Side-chain changes in a minibinder against a DUF302 protein

The target is a DUF302 domain-containing protein from Burkholderiaceae.

Target sequence: MTTQPEPSAAPPSTALTLPSRHDFQTTVIRLKEALAASGITLFADIDQAAAAREAGMALRPTRLFLFGNPKAGTPVMVANPLAALELPLRAVIWEDDEHAVHLTYHDVTKTLGGVYRVDPSIYAPLSRMPGLLQRIVDED

Starting binder sequence: DITRFLTEELGAEPYDSGDDDYFLFPKGKDPDNWIAFFYNENTKELEVIRREGDELRTYFYDLR

The two are predicted to dock like this:
Amino acid sequence: MTTQPEPSAAPPSTALTLPSRHDFQTTVIRLKEALAASGITLFADIDQAAAAREAGMALRPTRLFLFGNPKAGTPVMVANPLAALELPLRAVIWEDDEHAVHLTYHDVTKTLGGVYRVDPSIYAPLSRMPGLLQRIVDED
Amino acid sequence: DITRFLTEELGAEPYDSGDDDYFLFPKGKDPDNWIAFFYNENTKELEVIRREGDELRTYFYDLR
């Protein structure tokens, strides 16, 4: 029997995971191409598996992307400067033990409305990200 | 005219996003219940995004 206390209530997870119909490298390429085609800036591309390898450790393929459009994000941060903790948007492309490829991201529009109290009319352009990410993992 | 239909028939509020895209919300700015419309005049694609509680759903319609 366990004596550990019940975990305290944590904010609901907003992480959403999409299975990719493409292999790891193709999913990465498709993400970068979709961002460029939509005029979305890629701020960072962090190859976590490469970083682990440099440290002498092993990690399955895992890549973290930070991206955004200042035209969409700036009004949100003007409305609530603390929203800068949620922006720019980010997604992780990663491979599981069975070599299936996934794309995981946060639905920040739920937290922007519920936690940061930003009006939906201000953050709504950011709500377009799930559809773009779905197209990346799906067929042409 | 799709923007006229959205505002006059559905009662959506027009918003200026700063680009050619057009952005509409219903009144009553509930963070848990809203619909947004994004129309691309070049492709004639209408993107509709619905927040319903914890769910966020995206629909694409080709209006060509």

Nothing here has been measured; the structures and the effects on binding are all model predictions.

The first mutant is p.Pro31Ala + p.Ala36Leu, made on the starting binder. Its loop residue Pro31 rests against target Gly113, and Ala36, on strand 2, grazes target Ala124. Binding is expected to decrease relative to the template, meaning the best design so far, which is replaced only when a mutant beats it. No reliable pose emerges, so contacts cannot tell us which change is responsible.

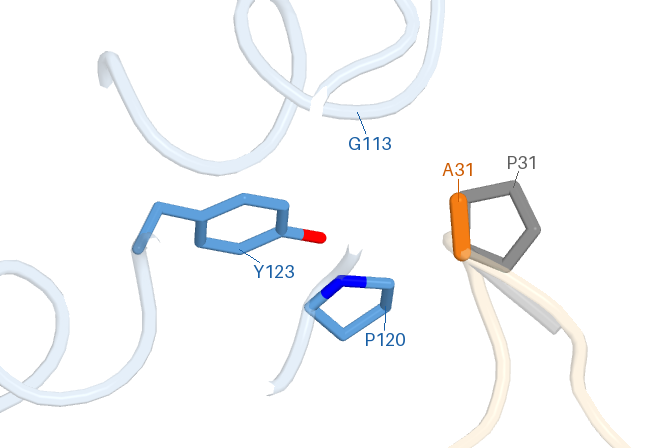
The p.Pro31Ala change overlaid on the earlier pose, with the old side chain gray, the new one orange, and target Gly113, Pro120 and Tyr123 blue. Dashes in these pictures mark polar contacts in a single prediction; a bond that most other predictions lack is treated as absent in the text.

In p.Phe25Ser + p.Pro31Ser, the binder exchanges a strand 1 ring lying on target Pro120, along with the proline beside target Gly113. This likely leaves complex formation unaffected. Ser25 makes no lasting contact, Ser31 brushes target Thr109, Pro120 and Tyr123, and binder Arg51 shifts its packing from target Lys110 to Thr109. Neither original ring seems essential.

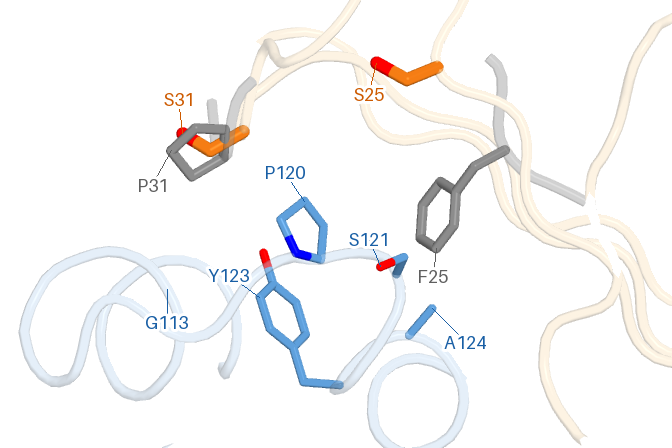
The p.Phe25Ser + p.Pro31Ser changes with target Gly113, Pro120, Ser121, Tyr123 and Ala124.

The mutant p.Pro31Ala + p.Arg51Tyr pairs that proline site with strand 3, where Arg51 forms a salt bridge to target Asp107, hydrogen-bonds to Thr109 and leans on Lys110. It performs better than the template in the prediction, and both changes are carried forward. Tyr51 packs against target Thr109, while Ala31 only skims Pro120 and Tyr123. A ring may be cheaper to order and desolvate than arginine, though neither change is tested alone.

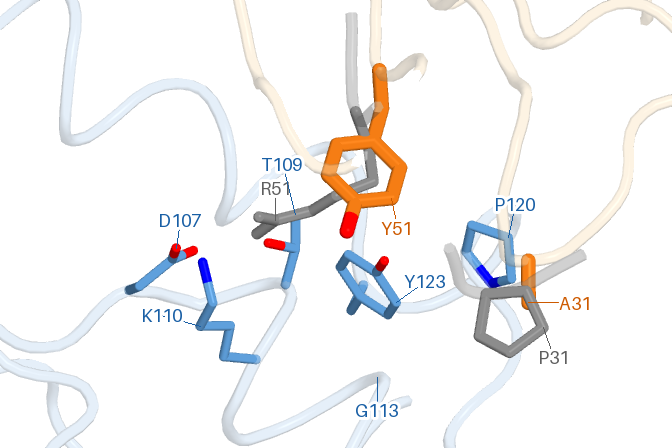
The p.Pro31Ala + p.Arg51Tyr changes with target Asp107, Thr109, Lys110, Gly113, Pro120 and Tyr123.

Next, p.Asp16Pro + p.Phe23Leu alters a loop aspartate with no regular partner and a strand 1 ring covering target Ala124 and Pro125. With these in place, the modelled binder appears to underperform the template badly. It cannot be placed with confidence. Leucine may fill the ring's space poorly, or proline may strain the loop.

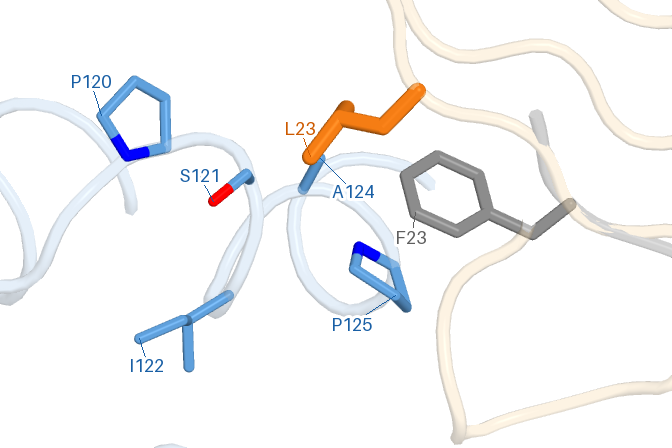
The p.Phe23Leu change overlaid on the earlier pose, with target Pro120, Ser121, Ile122, Ala124 and Pro125.

For p.Phe38Ala + p.Tyr51Leu, the outgoing residues are Phe38, which reaches from strand 2 across target Ala124, Pro125 and Arg128, and Tyr51, on target Thr109. The predicted call is worse. Leu51 still meets the threonine, but Ala38 reaches only the arginine. Binder Asp16 gains a salt bridge to target Lys71, and Ser17 a backbone hydrogen bond to target Asn69, yet the lost nonpolar packing plausibly costs more.

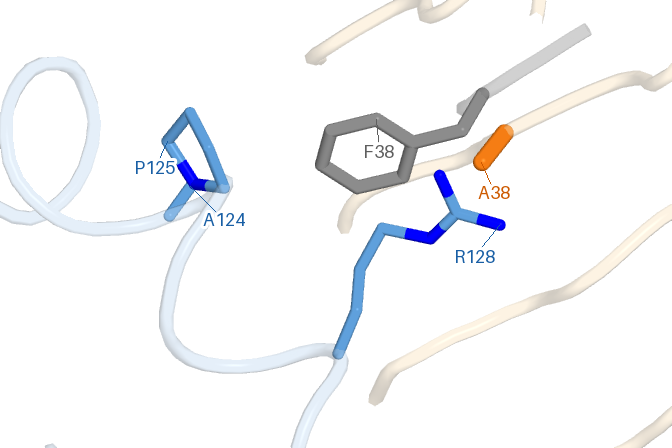
The p.Phe38Ala change with target Ala124, Pro125 and Arg128.

In p.Pro26Met + p.Phe60Tyr, the strand 1 proline starts without a stable contact, while the strand 4 phenylalanine sits on target Gly131 and Arg135. Introduced into the binder, the pair gives a greatly improved predicted affinity, and this becomes the template. Met26 spreads over target Pro120, Ser121 and Ala124, and Tyr60 stays against Arg135. The pose shifts, taking binder Tyr51 off target Thr109 and engaging a binder loop: Gly18 makes a backbone hydrogen bond to target Asn69, while Asp19 and Asp20 form salt bridges to target Arg128 and Lys71, respectively. Flexible methionine should suit that patch of small side chains, but its share of the gain cannot be separated from the tyrosine's.

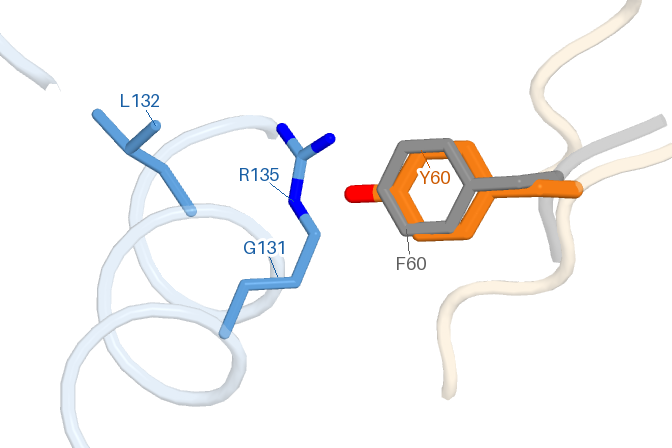
The p.Phe60Tyr change with target Gly131, Leu132 and Arg135.

The mutant p.Asp16Pro + p.Asp30Asn replaces marginal contacts, those of Asp16 with target Pro125 and of Asp30, on strand 1, with target Pro120. Binding is expected to stay level with the template, so neither is kept. Both new residues make the same glancing contacts. Tolerance of Pro16 here casts suspicion on p.Phe23Leu in the earlier pairing, although the pose has since moved.

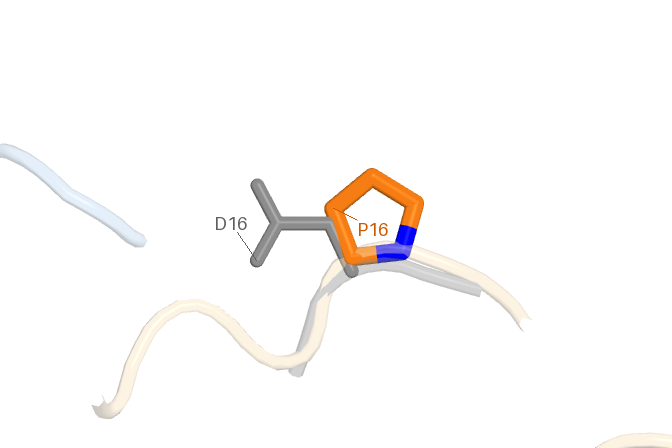
The p.Asp16Pro change, with no target residue near enough to draw.

With p.Asp16Ile + p.Thr58Asn, the aspartate near target Pro125 changes alongside a strand 4 threonine resting on target Gly131. This likely disfavors complex formation. Asn58 keeps the glycine contact, and Ile16 finds no steady partner. The binder moves, returning Tyr51 to target Thr109 but losing the polar links from its Gly18, Asp19 and Asp20, which may account for the decline.

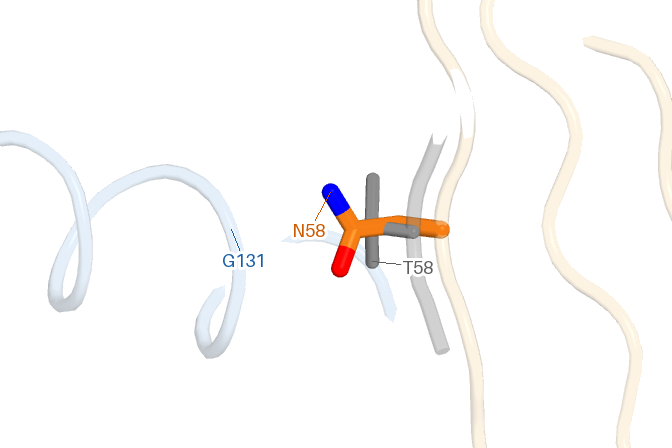
The p.Thr58Asn change with target Gly131.

In p.Asp16Trp + p.Tyr22Glu, the same aspartate is replaced together with Tyr22, a strand 1 ring lying against target Arg128. The mutant is predicted to perform worse than the template. Glu22 forms a salt bridge with that arginine, and Trp16 merely grazes target Lys71, Pro75 and Pro125. The links from binder residues 18 to 20 again disappear, and the new ion pair apparently does not make up for them.

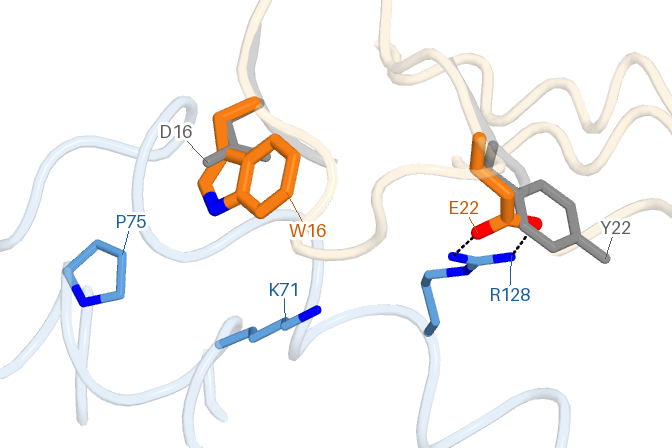
The p.Asp16Trp + p.Tyr22Glu changes with target Lys71, Pro75 and Arg128.

Then comes p.Leu24Asn + p.Trp34His. Leu24, on strand 1, lightly touches target Ala124 and Pro125; Trp34, on strand 2, covers target Pro120, Tyr123 and Ser127 and hydrogen-bonds to the tyrosine. In the model, this binder appears to fall far short of the template. There is no trustworthy pose to inspect. Histidine probably cannot replace the broad indole surface, though a polar residue at 24 could also unsettle the sheet.

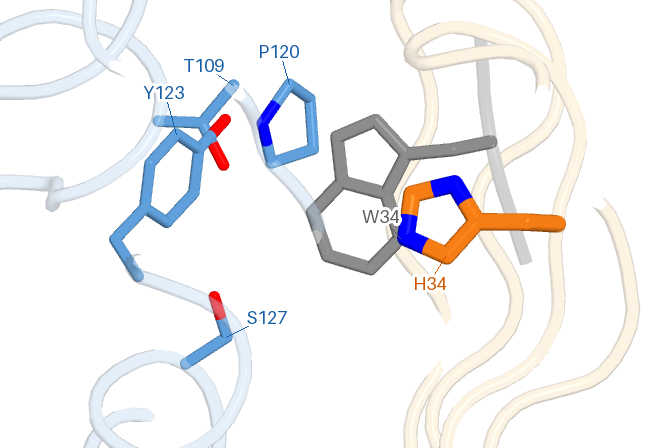
The p.Trp34His change with target Thr109, Pro120, Tyr123 and Ser127.

The mutant p.Met26Phe + p.Glu47Asp changes the methionine over target Pro120, Ser121 and Ala124, and a strand 3 glutamate that both packs and ion-pairs with target Arg128. The computed call is far worse. With the placement uncertain, I can only suggest that a rigid ring fits less easily than methionine, or that aspartate keeps the charge but lacks the reach.

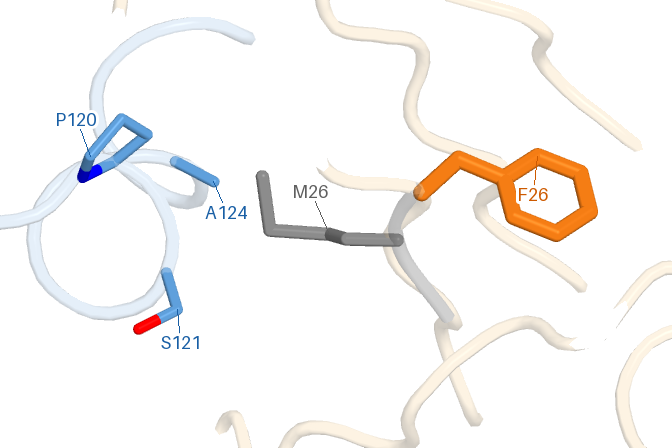
The p.Met26Phe change overlaid on the earlier pose, with target Pro120, Ser121 and Ala124.

In p.Asp19Lys + p.Phe38Ala, the loop charge paired with target Arg128 is reversed, and the ring over target Ala124, Pro125 and Arg128 becomes a methyl group. Predicted affinity is severely compromised. Lys19 just reaches target Asn69, and Ala38 retains only Arg128. Binder Asp20 and Leu56 lose target Lys71 and Thr109, respectively, while binder Leu24 settles on target Ala124 and Tyr51 hydrogen-bonds to target Asp107 and Thr109. Lost packing and a positive charge facing a basic surface probably both hurt.

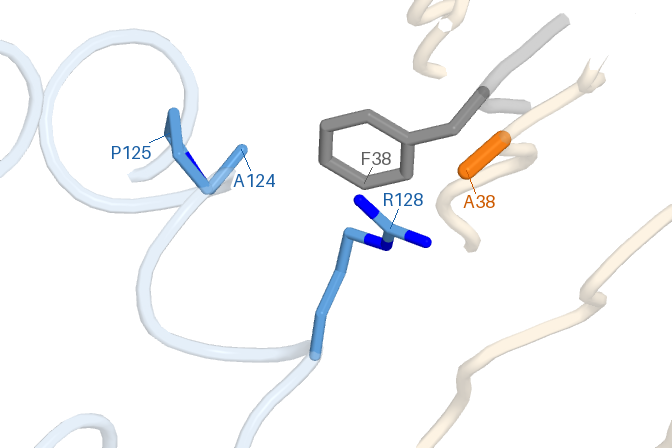
The p.Phe38Ala change beside target Ala124, Pro125 and Arg128.

Both changes in p.Tyr22Val + p.Gly28Ile lie on strand 1, where Tyr22 leans on target Arg128 and Gly28 has no consistent contact. Binding is expected to increase, and the mutant becomes the template. Ile28 now packs against target Ser121, Val22 only brushes Arg128, and binder Tyr51 regains target Thr109. The added packing may help, as may the preference of both beta-branched residues for strands.

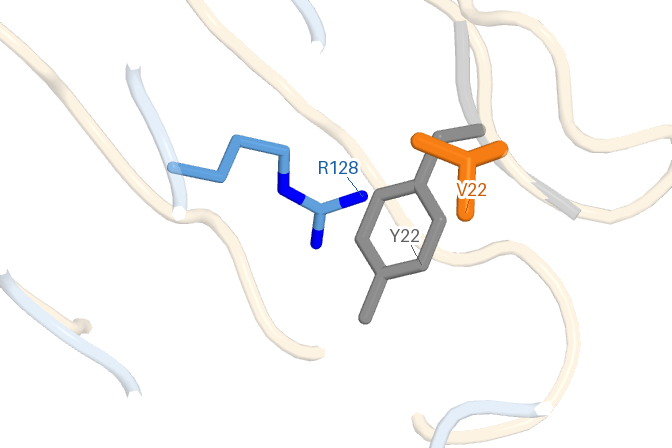
The p.Tyr22Val change with target Arg128.

The mutant p.Glu9Asp + p.Asp30Asn alters a helix 1 glutamate with no stable target contact and the aspartate skimming target Pro120. It likely disfavors complex formation. Neither new residue holds on to the target, so the contacts explain little, although aspartate is generally a poorer helix former than glutamate.

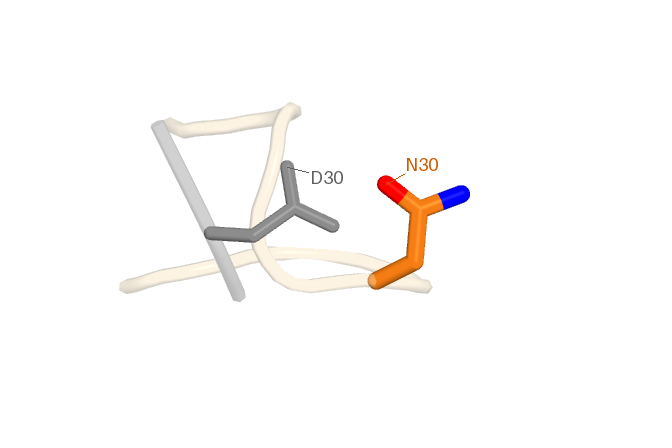
The p.Asp30Asn change, with the old binder overlaid on the new pose and no target residue near enough to draw.

In p.Asp1Ser + p.Asp30Asn, the same change near target Pro120 accompanies one at the binder's N terminus, which has no regular target partner. In the prediction it performs worse than the template. Again neither new residue engages the target. The shared Asn30 is a suspect, but it was tolerated alongside Pro16 on an earlier template, so the cause stays open.

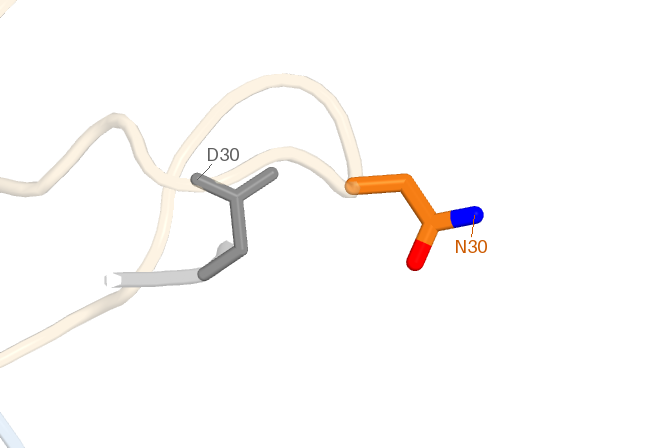
The p.Asp30Asn change in this mutant's pose, with the old binder superposed and no target residue within drawing range.

In p.Phe38Pro + p.Leu56Phe, the ring spanning target Ala124, Pro125 and Arg128 is exchanged along with a strand 4 leucine seated on target Thr109 and Pro130. The modelled binder appears to underperform the template by a wide margin. No dependable pose results. Proline removes both the ring and a backbone hydrogen-bond donor, which could disrupt strand 2, and Phe56 may crowd its site.

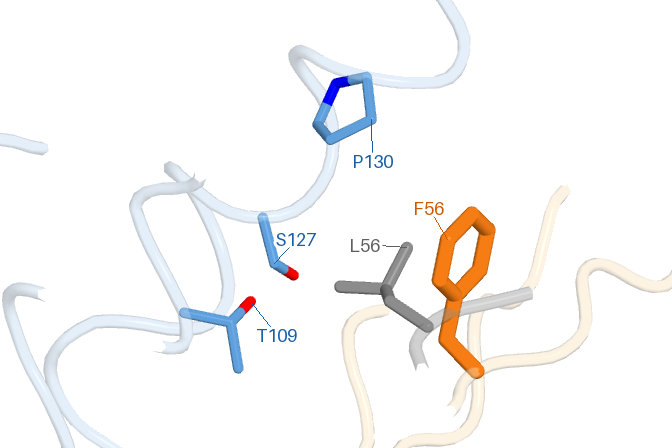
The p.Leu56Phe change overlaid on the earlier pose, with target Thr109, Ser127 and Pro130.

The best design overall is therefore p.Tyr22Val + p.Pro26Met + p.Gly28Ile + p.Pro31Ala + p.Arg51Tyr + p.Phe60Tyr. It is predicted to bind far better than the starting binder, through a confidently modelled interface.

Final binder sequence: DITRFLTEELGAEPYDSGDDDVFLFMKIKDADNWIAFFYNENTKELEVIRYEGDELRTYYYDLR

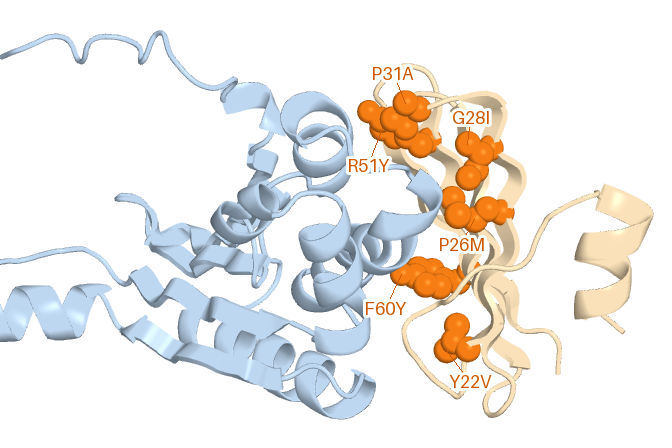
The final complex, with the target pale blue, the binder pale orange and side chains that differ from the start as orange spheres.

Against this target, the predictions favor a sheet that lays sizeable nonpolar side chains along target residues 120 to 128. On the binder, that means flexible Met26, aliphatic Leu24 and Ile28, and aromatic Tyr15, Trp34 and Phe38, with the tryptophan also hydrogen-bonding to target Tyr123. At the edges, binder Tyr51 and Leu56 cover target Thr109, while Tyr60 lies against target Arg135 and hydrogen-bonds to the Gly131 backbone. The favored design meets the target's basic residues with acids: binder Glu45, Glu47 and Asp54 pair with target Arg135, Arg128 and Lys110, respectively. It also keeps binder Gly18 hydrogen-bonded to target Asn69.

Because the changes came in pairs, and some contact residues were never varied, preferences at single positions remain inferences. With that caution, the predictions argue against shrinking the binder's rings at 23, 34 and 38, putting a rigid ring at 26, shortening Glu47, placing a positive charge at 19, or pulling the loop at 18 to 20 away from the target.